# Designing an antibody Fv against an Actinomadura IclR helix-turn-helix domain-containing protein

Target: MASEKQSMVRSLQRGLQLMNAVGEQGPVHAKQLARHTGVPLATVYHLLRTLLHDRYVVRLGDGSYVLGPALHAAHGGSTRYAVAAMDAKRCEI

Starting Fv (heavy and light residues are prefixed H: and L:, target residues are unprefixed, and each chain is numbered sequentially): VH: EVKLVESGGGLVKPGGSLKLSCTASGITLSKIFISWVRQIPEKRLEWVASISSDGSSSYPDSVKGRFTISRDNVRNILYLQMSSLRSEDTALYYCARLYQPQYWGQGTLVTVSS VL: DIVMTQAAFSNPVTLGTSASISCRSTKSLVSSSGFQFLYWYLQKPGQSPQLLIYQNYIRASGVPDRFSSSGSGTDFTLRISRVEAEDVGVYYCAQFYSRPYTFGGGTKLEIK

Predicted complex (target, then binder):
Amino acid sequence: MASEKQSMVRSLQRGLQLMNAVGEQGPVHAKQLARHTGVPLATVYHLLRTLLHDRYVVRLGDGSYVLGPALHAAHGGSTRYAVAAMDAKRCEI
Amino acid sequence: EVKLVESGGGLVKPGGSLKLSCTASGITLSKIFISWVRQIPEKRLEWVASISSDGSSSYPDSVKGRFTISRDNVRNILYLQMSSLRSEDTALYYCARLYQPQYWGQGTLVTVSS
Amino acid sequence: DIVMTQAAFSNPVTLGTSASISCRSTKSLVSSSGFQFLYWYLQKPGQSPQLLIYQNYIRASGVPDRFSSSGSGTDFTLRISRVEAEDVGVYYCAQFYSRPYTFGGGTKLEIK
């Protein structure tokens, strides 16, 4: 599918979609995430690698995923996770 | 507001069976990971079952084969079917979401005694 | 199984002073990304458990900043500064890193 608009970054949009699914369904496995989001499983693994590296998700001992502490730290310690804190301009802060 | 309300506890003889219910409002059970946790009176908490959003379940060895977690997605009710009950299963049973945001019910008491 | 160990009682504390509650696990709770999967709960008299701290470092919503947790790997400490009367109850540590999920035996906080 072509990008929805020139100003959107598809991989970031999918990464945010995965984080929302992890927050709702977690602990959740990658196959479940792929089914829920419609993102191909291989793409889910690639995006999870980045989210793990930057601590936006963490992997439990059984291989499932829950949200990690990076959103909390980026939001100044609030437990509220605002989508605006994850916009493309701020995703590496 | 999220509410979890347990019911179905009571007195049962060893070897007997009991089915606990947890009625949820303000949250959709089919979309979350949810658990049963029991508390031996005035003592420790023990995890006894979980069911994921895709319906897969897990149990510790202490109850595996005797307890079954399930849910009714239409009525938004979580169940714990307990069989071959033993005196050590006597506890207050909570349904709970253990990960954030966390929710706990008030518990329903199961007493296994001759 | 990962065993979580707590002393049954803390030393009684005077209101307004600090308290510490210890928890030890038989296995490291550190994930491959370096985060620690230790949880702290408070159970006040007559109530269900309430989550205080998750992933060892993050206070749950509505939890005052006088609650903090520290430690590494297998040894963890919940610290309560400026203890208030509402802090009375039993404090449980828990791990949800590896099945079976396990809780400590609880530490009762008492006020002098």

All structures and binding effects here are computed predictions, not experimental measurements.

## Variant 1

Problem: How do H:K31T and L:I58L affect the bound state?

Solution: It is predicted to be destabilised, so the starting design remains the incumbent, the best so far. Originally, H:K31 in CDR-H1 rests against E24, and L:I58 in CDR-L2 against P69 and H72. The variant has no reliable pose to show which substitution matters.

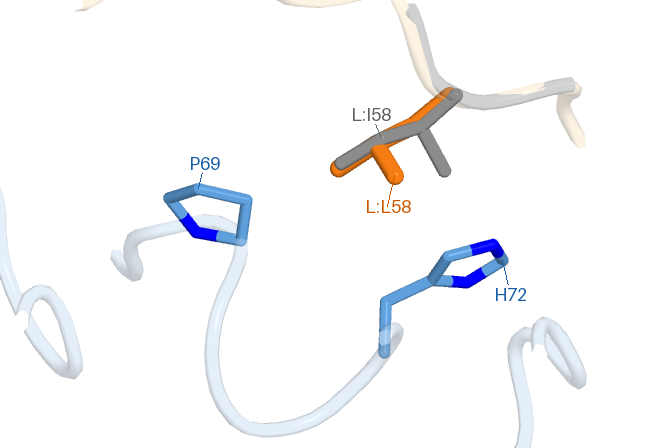
L:I58L near P69 and H72, overlaid on the earlier pose, with the old side chain gray, the new one orange and target residues blue. In every panel, a dashed line is a polar contact in that particular model; the discussion ignores those that don't recur across predictions.

## Variant 2

Problem: Is the variant with H:I32Y, H:S53E, H:Y99V and L:F96S a worse binder than the incumbent?

Solution: Yes, it is predicted to be worse, and its placement is uncertain. In the incumbent, H:S53 in CDR-H2 hydrogen-bonds to Q25, and H:Y99 in CDR-H3 covers P27, L60 and V66. Valine may be too small for that hydrophobic patch, though its effect is not isolated.

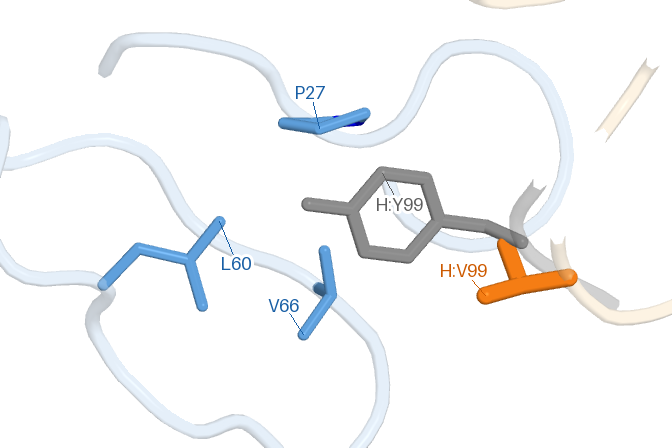
H:Y99V near P27, L60 and V66, overlaid on the earlier pose.

## Variant 3

Problem: Do H:K31R and H:P101Y make binding tighter or looser?

Solution: Tighter, by prediction, and this becomes the incumbent. H:R31 keeps the contact with E24. In CDR-H3, H:Y101 reaches G23 and L67, where proline made no lasting contact. The pose shifts, and H:Q100 also meets L67. The added surface plausibly helps, but the substitutions are only tested together.

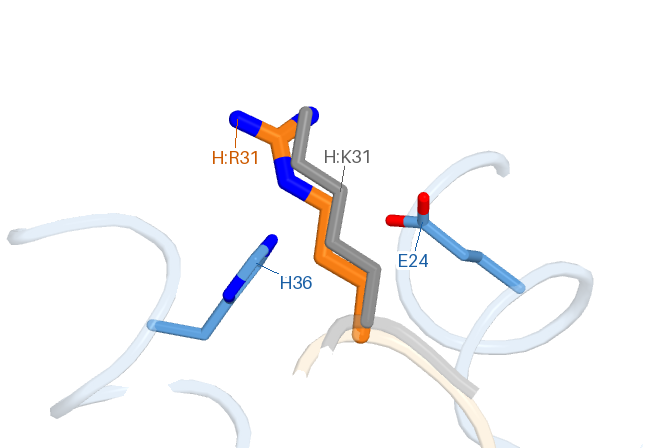
H:K31R near E24 and H36, with the old binder overlaid on the new pose.

## Variant 4

Problem: What do H:F33L, H:Y101R, L:G34E and L:I58S do to the bound state?

Solution: They destabilise it in the model. H:F33 in CDR-H1 lies against P27, which leucine only grazes. H:R101 trades tyrosine's packing for a position near K89, where like charges probably repel. L:S58 gives up H72, and in the shifted pose H:R97 loses its hydrogen bond to G23.

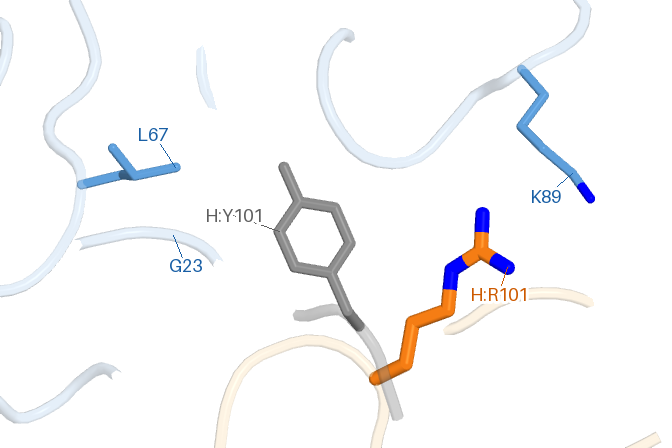
H:Y101R near G23, L67 and K89.

## Variant 5

Problem: Is the variant with H:F33V and L:S33A worse than the incumbent?

Solution: Yes, predicted binding is far worse, with no dependable pose. L:S33 in CDR-L1 only brushes V58 beforehand, so removing the H:F33 ring from P27 seems the likelier cause.

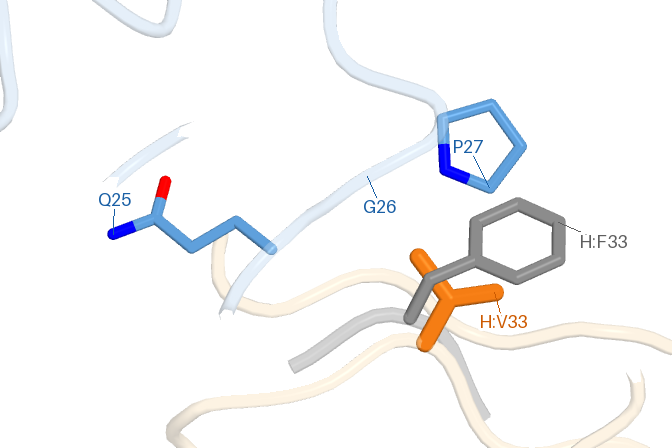
H:F33V near Q25, G26 and P27.

## Variant 6

Problem: Do H:I32A, H:F33S, H:Y101L and L:I58M tighten or loosen binding?

Solution: They are predicted to loosen it greatly. The rings that meet P27, G23 and L67 disappear, and the isoleucine against H72 is replaced. Lost aromatic packing is a reasonable guess, but the new contacts cannot be established.

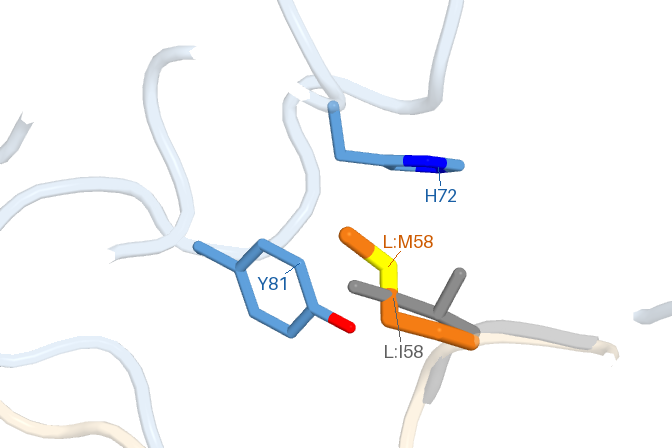
L:I58M near H72 and Y81, overlaid on the earlier pose.

## Variant 7

Problem: How does the bound state respond to H:R97S, L:F37G, L:Y57R and L:I58E?

Solution: It is strongly destabilised in the model, leaving no trustworthy pose. In the incumbent, H:R97 in CDR-H3 hydrogen-bonds to the backbone of G23 and E24 near a helix end, which serine probably cannot reach. Glycine removes the CDR-L1 ring covering V58, L60 and V66, while charges replace the CDR-L2 side chains against Y81 and H72.

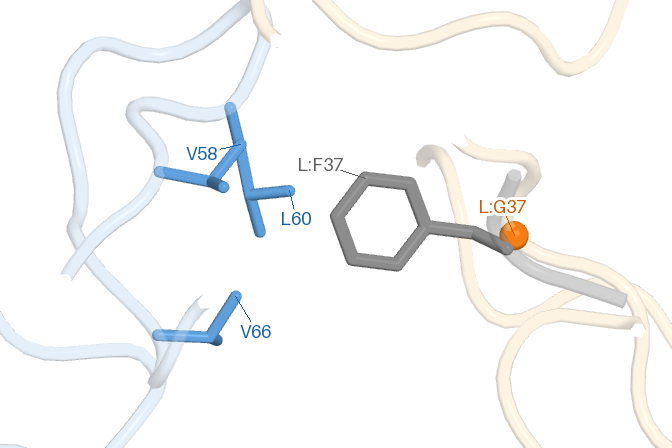
L:F37G near V58, L60 and V66, overlaid on the earlier pose.

## Variant 8

Problem: Is binding worse with H:F33L and L:Y57F?

Solution: Yes, it is predicted to be worse, and the pose is unresolved. Leucine may cover P27 less well than a flat ring does. L:Y57, which leans on Y81, also loses its hydroxyl, so the cause remains open.

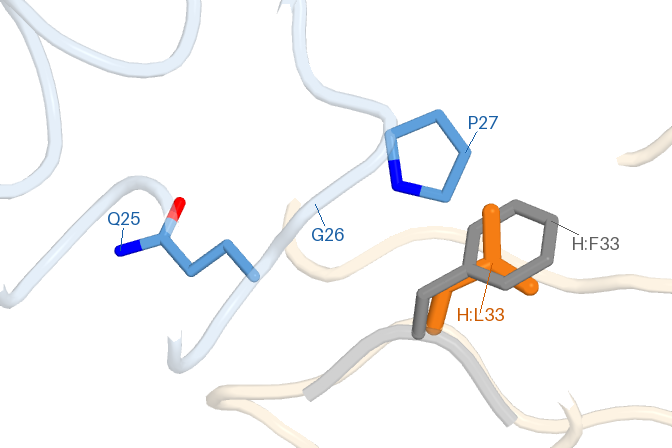
H:F33L near Q25, G26 and P27.

## Variant 9

Problem: Does the Fv hold more tightly or loosely with H:D54S and H:Q100I?

Solution: More loosely, by prediction. In a shifted pose, H:S54 in CDR-H2 still touches Q32 but lacks aspartate's salt bridge to R35. H:I100 meets L67 as glutamine did. The lost bridge may matter in this setting, but so may the isoleucine.

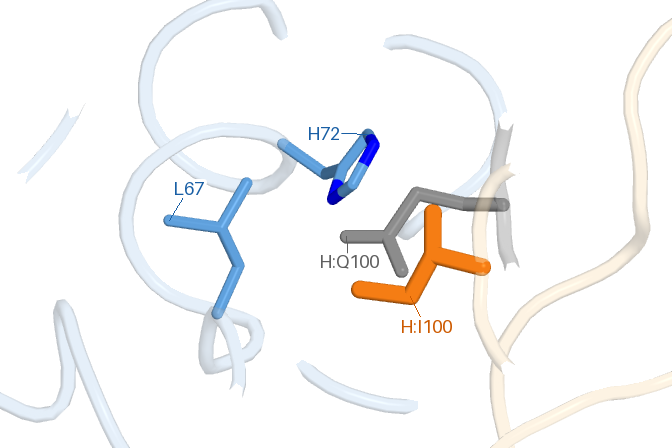
H:Q100I near L67 and H72.

## Variant 10

Problem: What is the impact of H:S52N, H:S53L, L:Y57D and L:R99Y on the bound state?

Solution: A large destabilisation is predicted, without a settled pose. The incumbent's serines hydrogen-bond to Q32 and Q25, L:Y57 touches Y81, and L:R99 in CDR-L3 pairs with D62. Leucine's side chain cannot hydrogen-bond and tyrosine lacks the positive charge, so lost polar pairing may contribute.

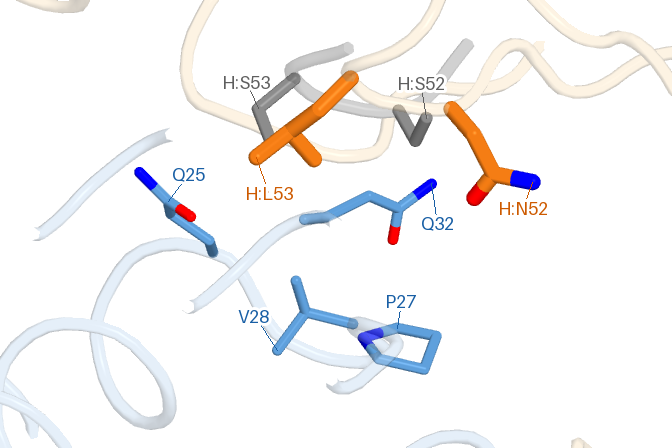
H:S53L and H:S52N near Q25, P27, V28 and Q32.

## Variant 11

Problem: Do H:Y99K and L:S33D make a worse binder?

Solution: Yes, far worse in the model, which cannot place it reliably. Lysine replaces the ring on P27 and V66, and aspartate replaces a serine beside V58. Charges probably suit these nonpolar neighbours poorly, since burying them means shedding water.

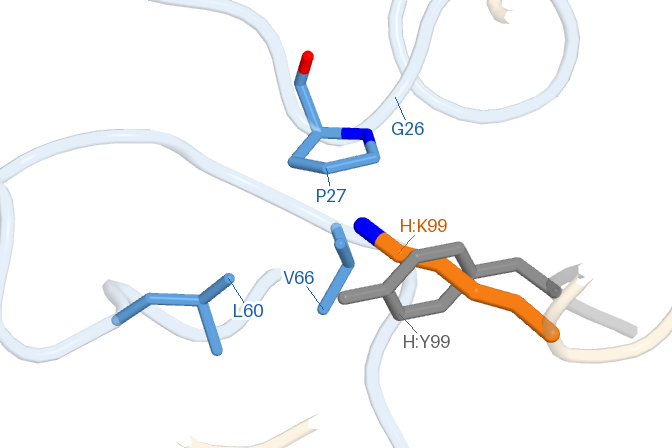
H:Y99K near G26, P27, L60 and V66, overlaid on the earlier pose.

## Variant 12

Problem: Is binding tighter or looser with H:D54R and H:R97Q?

Solution: It is expected to be much looser, and no convincing pose emerges. Reversing the charge at H:54 could turn attraction to R35 into repulsion. Glutamine, shorter than arginine and neutral, may also miss the G23 and E24 backbone.

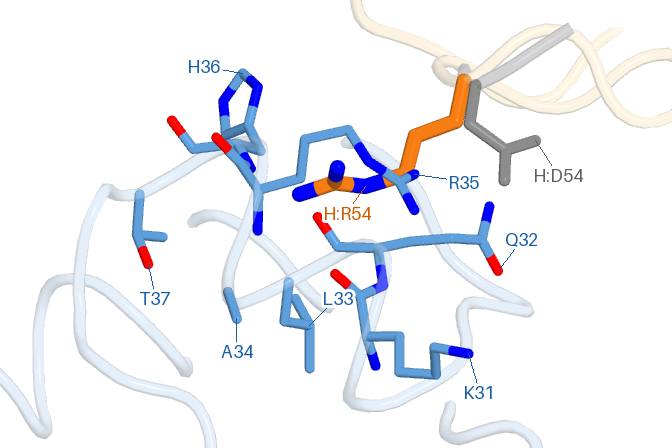
H:D54R near Q32, R35 and their neighbours, overlaid on the earlier pose.

## Variant 13

Problem: How does L:F35V affect the bound state?

Solution: It is predicted to be stabilised, giving a new incumbent. Valine in CDR-L1 keeps phenylalanine's contacts with V58 and P69, while the pose shifts and the L:S33 backbone gains a hydrogen bond to R55. This lone substitution earns the credit, perhaps because a smaller side chain lets the loop settle closer.

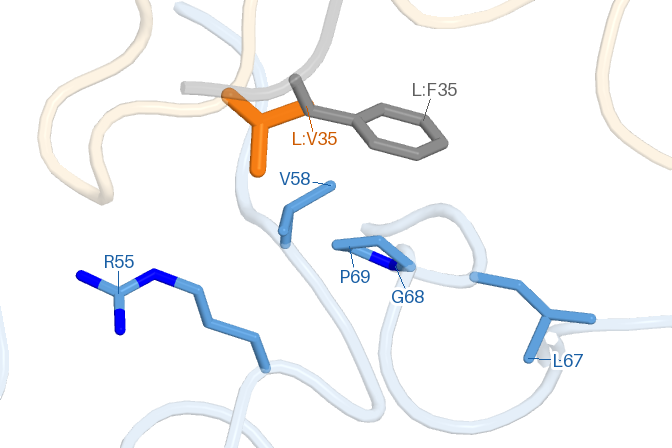
L:F35V near R55, V58 and P69.

## Variant 14

Problem: Is the variant with H:F33D, L:S33I, L:Y57W and L:F96H worse than the incumbent?

Solution: Yes, its computed binding is far worse. The pose moves, and H:D33 still touches P27, but a carboxylate is probably a poor partner for proline. L:I33 rests on R55 and V58 without the backbone hydrogen bond, and L:W57 only skims Y81. L:96 remains marginal beside L60.

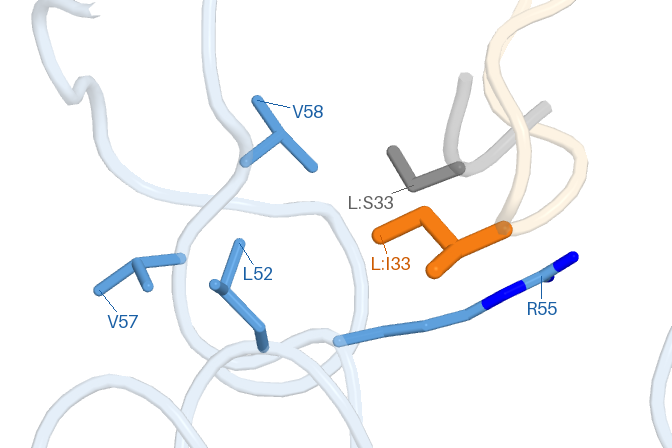
L:S33I near L52, R55, V57 and V58.

## Variant 15

Problem: Do H:Y99F and L:S33N give tighter or looser binding?

Solution: Tighter, by prediction, and both are carried forward. H:F99 retains P27, L60 and V66, suggesting that tyrosine's hydroxyl is dispensable. L:N33 keeps the backbone bond to R55 and adds hydrogen bonds to the backbone of L52 and V57. Its amide is a plausible, though unisolated, source of the gain.

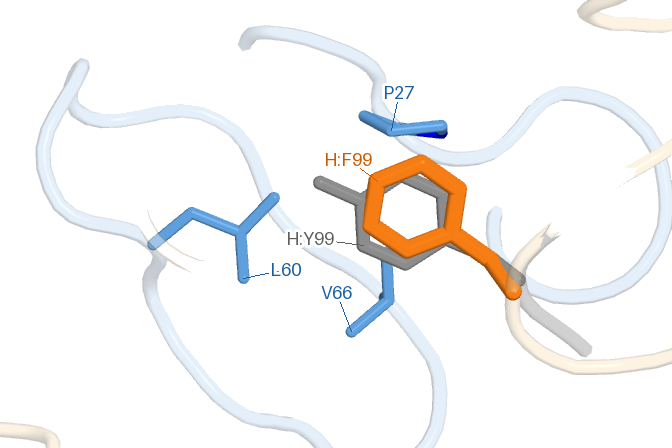
H:Y99F near P27, L60 and V66, with the old binder overlaid on the new pose.

## Variant 16

Problem: What does H:F33Y do to the bound state?

Solution: Predicted stability is about the same, so the incumbent stays. Tyrosine keeps a ring against P27 and also reaches G26, but the extra contact brings no clear benefit.

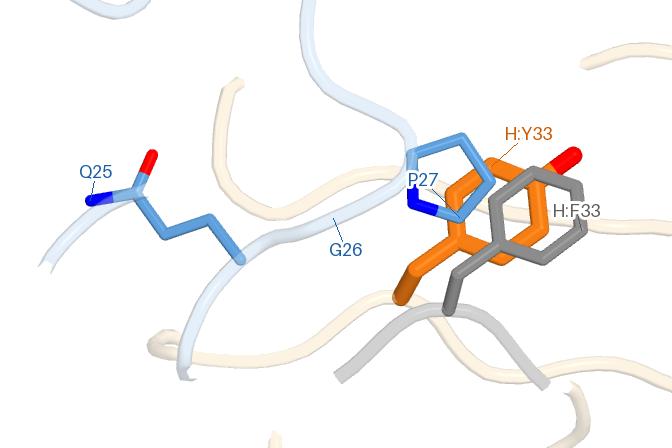
H:F33Y near Q25, G26 and P27.

## Variant 17

Problem: Is binding worse with H:F33Y, H:D54S, L:F37M and L:Y57S?

Solution: No, it is predicted to be better, and all four are kept. H:Y33 adds G26, while H:S54 holds Q32 but loses the R35 bridge. L:M37 retains V58 but leaves L60 and V66, and L:S57 brushes P69 where tyrosine had no stable contact. As the pose shifts, L:N33 settles against L52 and L:Q55 against G68, while L:Y97 loses its packing with G61.

These mixed changes do not clearly explain the gain. H:F33Y is neutral alone and H:D54S also appears in a losing variant, so the light-chain substitutions or the combination may be responsible.

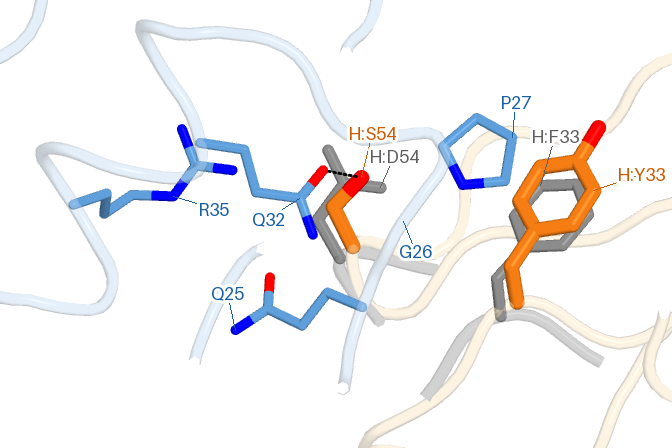
H:F33Y and H:D54S near Q25, G26, P27, Q32 and R35.

## The resulting design

Variant 17 is the overall best, with a confidently modelled interface and far better predicted binding than the start. It carries H:K31R, H:F33Y, H:D54S, H:Y99F, H:P101Y, L:S33N, L:F35V, L:F37M and L:Y57S.

Final Fv: VH: EVKLVESGGGLVKPGGSLKLSCTASGITLSRIYISWVRQIPEKRLEWVASISSSGSSSYPDSVKGRFTISRDNVRNILYLQMSSLRSEDTALYYCARLFQYQYWGQGTLVTVSS VL: DIVMTQAAFSNPVTLGTSASISCRSTKSLVSSNGVQMLYWYLQKPGQSPQLLIYQNSIRASGVPDRFSSSGSGTDFTLRISRVEAEDVGVYYCAQFYSRPYTFGGGTKLEIK

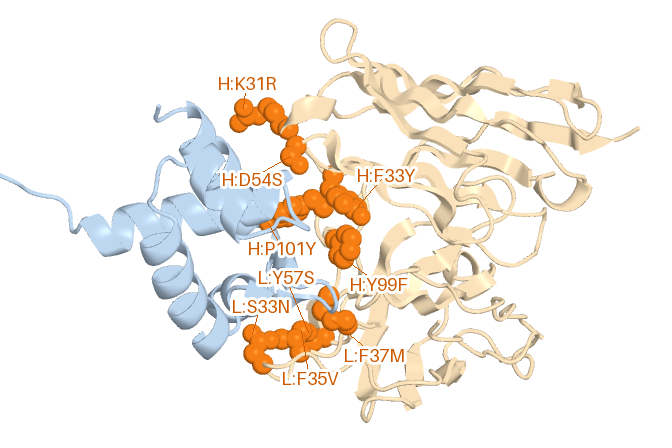
The final complex, with the target pale blue, the binder pale orange and side chains that differ from the start as orange spheres.

## What this target wants

The predictions favour aromatic rings at H:33 against P27, at H:99 across P27 and the strand residues L60 and V66, and at H:101 against G23, L67 and M86. At L:35, compact valine suits V58 and P69 better than phenylalanine.

Around this core, the favoured design bonds to the target's backbone through arginine at H:97, asparagine at L:33, glutamine at L:55 and the main chain of L:Y97. Small polar residues at H:53 and H:54 meet Q25 and Q32, while arginines at H:31 and L:99 pair with E24 and D62. The R35 salt bridge appears dispensable.

The predictions discourage nonaromatic residues at H:33, H:99 and H:101, positive charge near R35 or K89, and replacing H:R97. These warnings come from combined substitutions, so each is an inference rather than an isolated effect.